# Side-chain changes in a minibinder against a bacterial diphosphokinase

Target sequence: MRGGLRLLTPLCPIHLALADITRLLLSENSNTRVFIGIGTNVGDRSNYIDRALDKLRLEDQIWIEAVSSIYETVPVGLQDQPNFLNGVIRIKTAVRPLNLLEILKRIEVQVGRQYRKRWGPREIDLDILIYGDLILDPPLLRIPHPEMLNRQFVLQPLVEIQPDLIHPSCNQTISQIVCHMATEIETISRERKNSDSRQ

Starting binder, 81 residues: MSRSERFVEAFLEAVPDVVYGAIEEGRSPDAPLFELVRRVEALEEELERGDPEAGLRAMERLRDEHRRARERGRRERARRR

The target is a bacterial 2-amino-4-hydroxy-6-hydroxymethyldihydropteridine diphosphokinase. The site is mostly helical, with one stretch presenting Ile14, Leu18, Ile21, Leu25 and Leu26, and another mixing Leu98 and Leu101 with polar Asn99, Glu102 and Lys105. Target loops add Arg96, Pro139 and Leu140.

All structures and binding effects here are model predictions, so experiments might show something different. Each variant is built on the incumbent, the best design so far, and compared with it. Changes are always in the binder.

## 1. Phe11Leu and Val40Ala

Phe11 sits in helix 1 and Val40 in helix 2. Their contacts are unknown because the starting design cannot be placed reliably on the target. The pair is predicted to strengthen binding, and this variant becomes the incumbent.

Leu11 rests against target Leu18 and Ile21, while Ala40 just grazes Leu18. Smaller side chains may let the helices settle onto the target, though neither change can be credited alone.

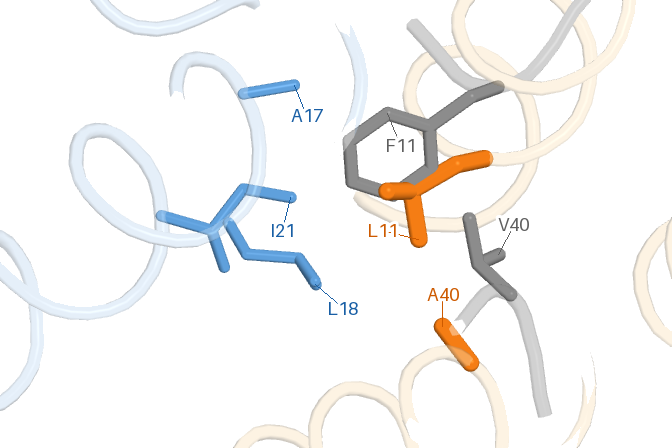
Phe11Leu and Val40Ala near target Ala17, Leu18 and Ile21, with old side chains gray, new ones orange and target residues blue. Here and below, any dashes link polar atoms that lie close in one sampled model; the text counts only contacts that most of the models share.

## 2. Leu12Lys and Val19Lys

In helix 1, Leu12 contacts target Ile21 and Pro139, and Val19 contacts target Leu98 and Leu140. Predicted binding is far weaker with the lysines, so the incumbent stays. No dependable binding mode emerges, probably because burying charge against these nonpolar residues is costly.

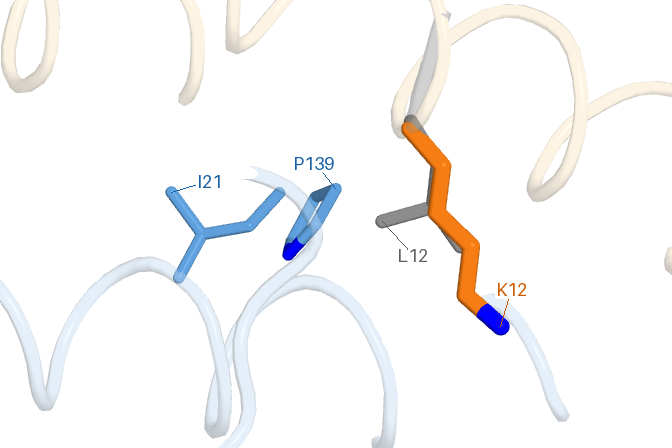
Leu12Lys laid onto the earlier design's pose, beside target Ile21 and Pro139.

## 3. Leu33Phe and Arg74Pro

Leu33 in helix 2 lies against target Ile21, Leu24 and Leu25, whereas Arg74 in helix 3 makes no consistent target contact. The variant is predicted to bind far worse and is dropped.

Its placement on the target is uncertain. The aromatic ring may crowd the interface, the proline may disrupt helix 3, or both.

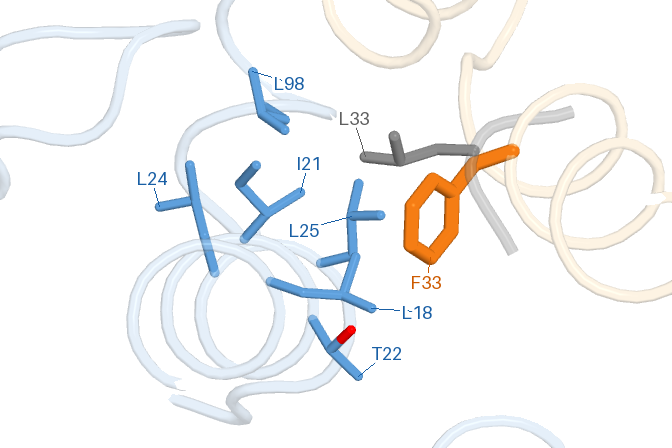
Leu33Phe among target Ile21, Leu24, Leu25 and Leu98.

## 4. Val8Leu and Arg27Lys

Val8 in helix 1 touches target Pro13, Ile14 and Ala17, and the binder's loop residue Arg27 only brushes target Glu102. These changes are predicted to be advantageous, and both carry forward.

Leu8 concentrates on Ile14, while Lys27 remains marginal. Elsewhere, binder Pro16 gains contact with target Pro139, but binder Ser4 leaves Ile14, and binder Leu11 and Val15 leave target Ile21. Helix 1 may be shifting, although the contacts do not clearly explain the gain.

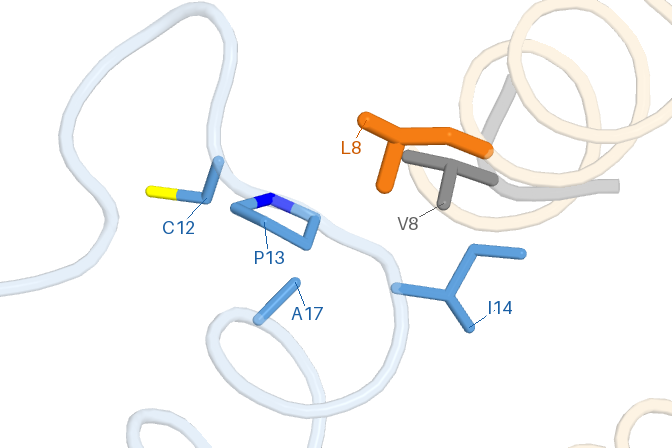
Val8Leu beside target Pro13, Ile14 and Ala17.

## 5. Val19Arg

Val19 in helix 1 now leans on target Leu98. Arginine here is predicted to weaken binding greatly, and valine stays.

The variant has no reliable docked position. This isolated change, consistent with the lysine pair in variant 2, suggests that a long, positively charged side chain fits poorly in this nonpolar spot.

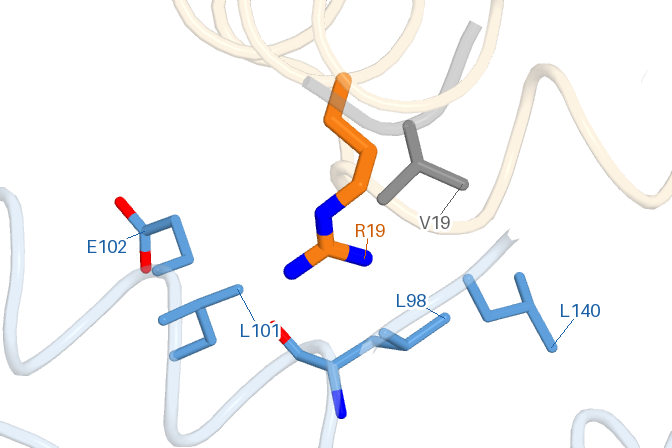
Val19Arg overlaid on the earlier design's pose, with target Leu98, Leu101, Glu102 and Leu140.

## 6. Asp30Glu and Glu44Ala

Asp30, early in helix 2, contacts target Leu25, forms a salt bridge with Arg96 and hydrogen-bonds to Asn99. Farther along that helix, Glu44 lies against target Ile14. Predicted binding is stronger, making this the new incumbent.

Glu30 keeps the aspartate's interactions and adds packing against Asn99, plausibly through its extra methylene. Ala44 hardly reaches Ile14, but removing a charge beside that hydrophobic residue could help. Binder Glu48 also gains packing and a hydrogen bond with target His15, while binder Pro16 loses target Pro139. The two changes' contributions cannot be separated.

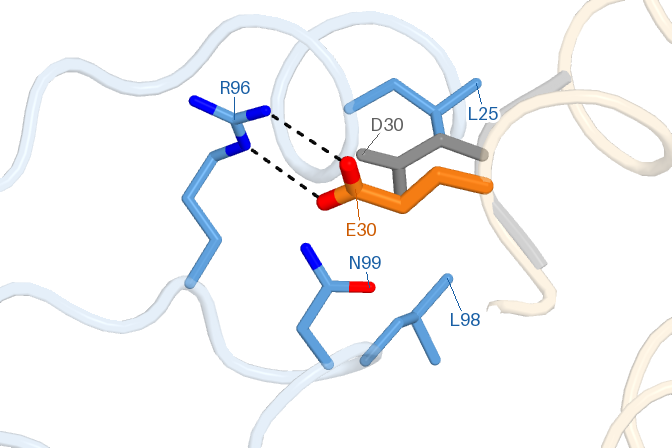
Asp30Glu with target Leu25, Arg96, Leu98 and Asn99.

## 7. Leu33Ile and Glu48Asp

Both positions are in helix 2, where Leu33 covers target Ile21 and Leu25, and Glu48 hydrogen-bonds to target His15. The combination is predicted to be very damaging and is not kept.

Ile33 holds Leu25 but loses Ile21, and Asp48 has no lasting target contact. Either the altered branching at 33 or the shorter reach at 48 could be responsible.

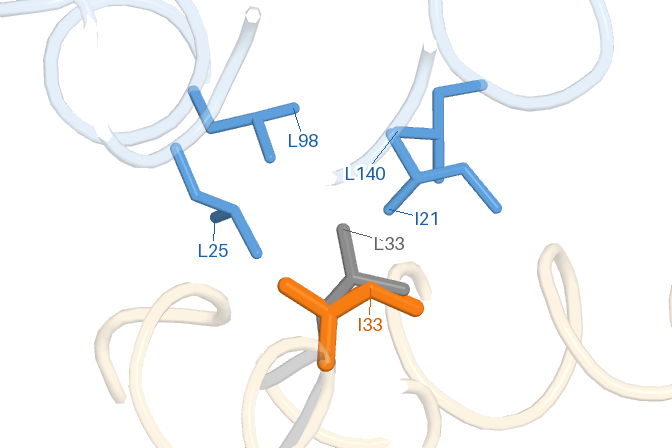
Leu33Ile near target Ile21, Leu25, Leu98 and Leu140.

## 8. Glu48Asp

This time Glu48, the partner of target His15, is shortened with Leu33 left in place. The variant is predicted to bind better and takes over as incumbent.

Asp48 gives up the hydrogen bond and only skims target Leu11, so the contacts do not explain the improvement. The result does point to Leu33Ile as the likely problem in variant 7.

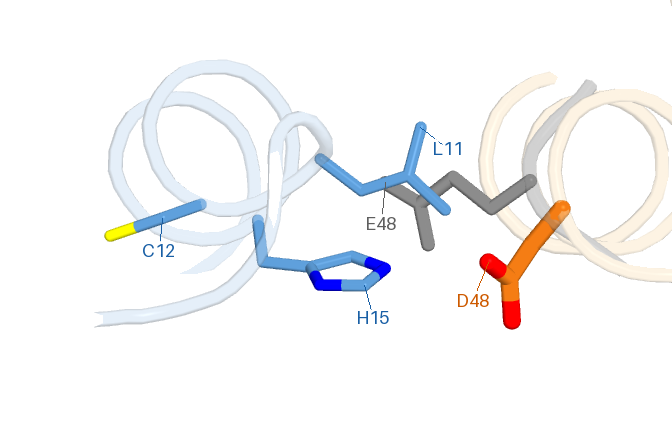
Glu48Asp beside target Leu11, Cys12 and His15.

## 9. Leu33Met and Phe34Tyr

Leu33 meets target Ile21 and Leu25, and its helix 2 neighbor Phe34 meets target Leu25 and Leu26. Changing both is predicted to weaken binding sharply, so neither change is adopted.

Met33 keeps its partners and adds target Leu98, but Tyr34 loses Leu26 and retains only a glancing contact with Leu25. Binder Val19 and Pro29 gain target Leu140 and Glu102 respectively, while binder Tyr20 loses target Leu101. The added hydroxyl may suit the leucine patch poorly, and methionine's flexibility could also carry a cost.

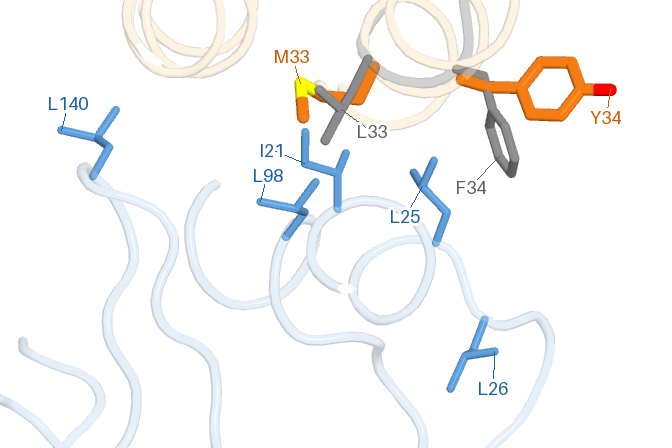
Leu33Met and Phe34Tyr with target Ile21, Leu25, Leu26 and Leu98.

## 10. Leu12Val

Leu12 in helix 1 sits against target Pro139. With valine, predicted binding is much weaker, and the incumbent stands.

Val12 still contacts Pro139, so the contacts offer no explanation. Valine's smaller surface and lower helix propensity are possible reasons.

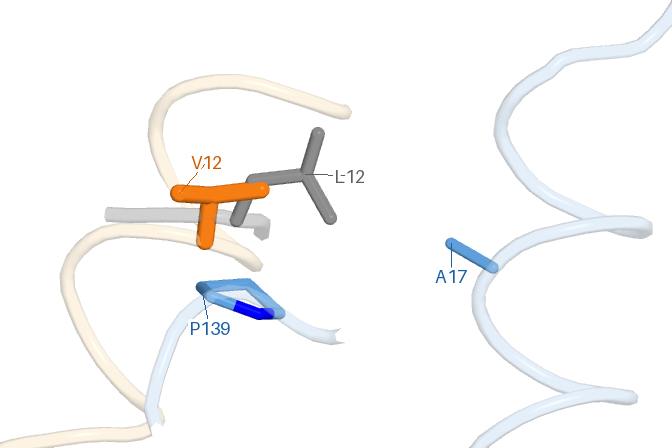
Leu12Val near target Ala17 and Pro139.

## 11. Ile23Arg

Ile23, late in helix 1, nestles against target Leu101, Glu102 and Lys105. Arginine is predicted to be severely damaging and is discarded.

The binder can no longer be placed with confidence. Although Glu102 offers an opposite charge, arginine probably sacrifices compact hydrophobic packing and may be repelled by Lys105.

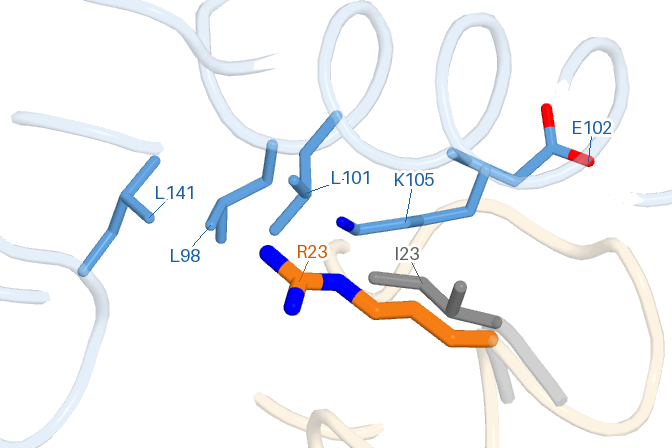
Ile23Arg superimposed on the earlier design's pose, near target Leu101, Glu102 and Lys105.

## 12. Glu30Val and Phe34Val

In helix 2, Glu30 engages target Leu25, Arg96 and Asn99, while Phe34 spans target Leu25 and Leu26. The double valine variant is predicted to bind far worse, leaving the incumbent unchanged.

Val30 makes neither the salt bridge nor the hydrogen bond, and Val34 reaches only Leu25. Binder Ser28 also loses its hydrogen bond to Asn99. New contacts from binder Val19 to target Leu140 and binder Pro29 to target Glu102 apparently cannot compensate.

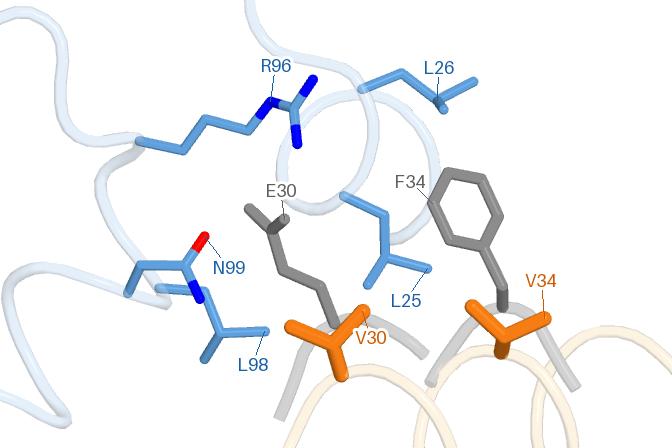
Glu30Val and Phe34Val with target Leu25, Leu26, Arg96 and Asn99.

## 13. Phe34Ile and Asp48Glu

Phe34 lies across target Leu25 and Leu26, and Asp48 is at the fringe of target Leu11. These helix 2 changes are predicted to weaken binding greatly, and neither is retained.

Ile34 loses Leu26, while Glu48 recovers its hydrogen bond to target His15. Binder Val19, Tyr20 and Pro29 gain contacts, and binder Glu30 loses its packing against target Asn99. Undoing variant 8 probably explains part of the decline, and isoleucine's shorter reach may add to it.

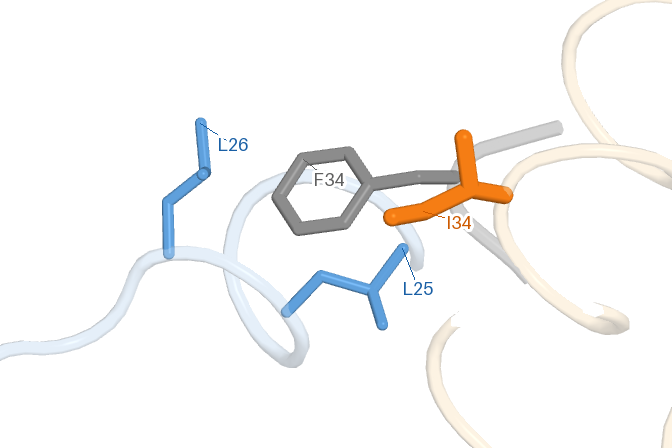
Phe34Ile beside target Leu25 and Leu26.

## 14. Glu30Ser

Here the only change is at Glu30, which contacts target Leu25 and makes polar bonds to Arg96 and Asn99. Predicted binding is far weaker, so glutamate stays.

Ser30 is only loosely in touch with these residues, and binder Ser28 again loses its bond to Asn99, although binder Val19 gains target Leu140. Serine likely lacks both the charge and the length to support this polar network.

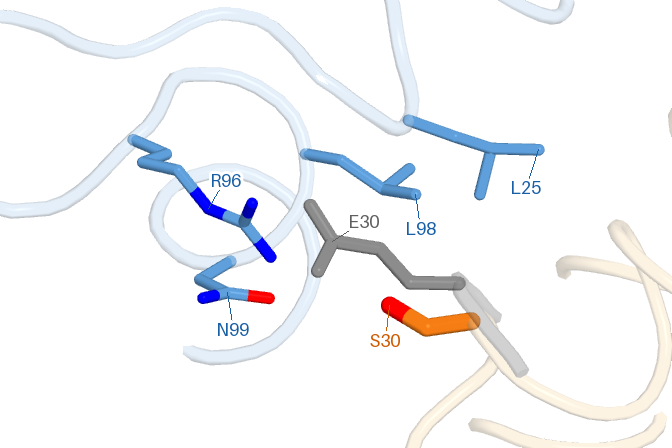
Glu30Ser near target Leu25, Arg96, Leu98 and Asn99.

## 15. Leu11Ile and Glu30His

Leu11 in helix 1 contacts target Leu18, and Glu30 ties helix 2 to target Leu25, Arg96 and Asn99. The pair is predicted to be highly damaging and is set aside.

No trustworthy complex results. Histidine cannot replace an acid in the salt bridge, which would fit variant 14, but the β-branched isoleucine may contribute too.

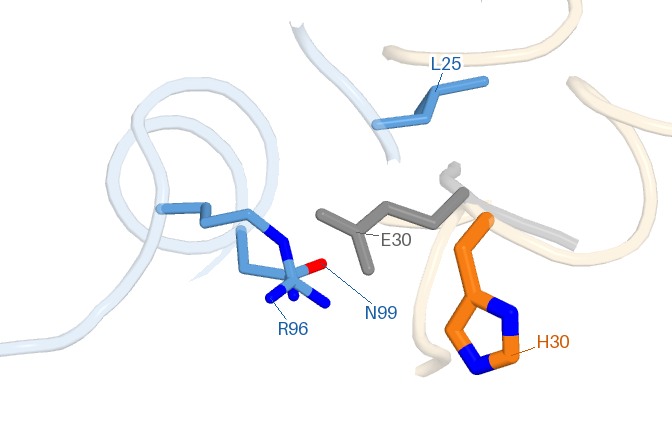
Glu30His laid onto the earlier design's pose, with target Leu25, Arg96 and Asn99.

## What this target wants from a binder

The best design is variant 8, predicted to bind far better than the start and modelled with a confident interface. It carries Val8Leu, Phe11Leu, Arg27Lys, Asp30Glu, Val40Ala, Glu44Ala and Glu48Asp.

Final sequence: MSRSERFLEALLEAVPDVVYGAIEEGKSPEAPLFELVRRAEALAEELDRGDPEAGLRAMERLRDEHRRARERGRRERARRR

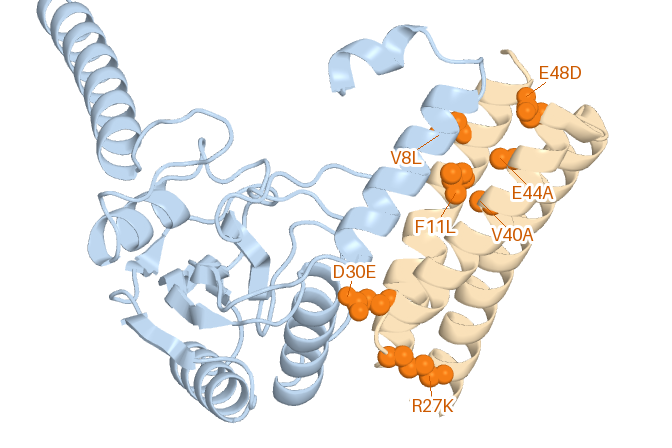
The final complex, with the target pale blue, the binder pale orange and side chains that differ from the start as orange spheres.

The predictions favor a hydrophobic face across two helices. On binder helix 1, Phe7 and Leu8 cover target Ile14, Leu11 meets target Leu18, and Leu12 and Val15 meet the target's Pro139 loop. Binder Val19, Tyr20 and Ile23 cover the target helix from Leu98 to Lys105, with Tyr20 also hydrogen-bonding to the backbone of target Leu140. On helix 2, Leu33, Phe34 and Val37 cover target Leu18, Ile21, Leu25 and Leu26.

Shape appears to matter within this face. The predictions favor leucine over valine at 12 and compact nonpolar residues over arginine at 19 and 23. They also favor leucine at 33 and phenylalanine at 34, though that evidence comes from paired changes, as it does for leucine at 8 and 11 and alanine at 40 and 44.

The favored polar anchor is an acid at 30, glutamate in the best design, which engages target Arg96 and joins binder Ser28 in bonding to target Asn99. At peripheral position 48, aspartate is preferred despite the lost hydrogen bond. The predictions argue against putting positive charge in the hydrophobic face, removing the acid at 30, or treating similar hydrophobic side chains as interchangeable.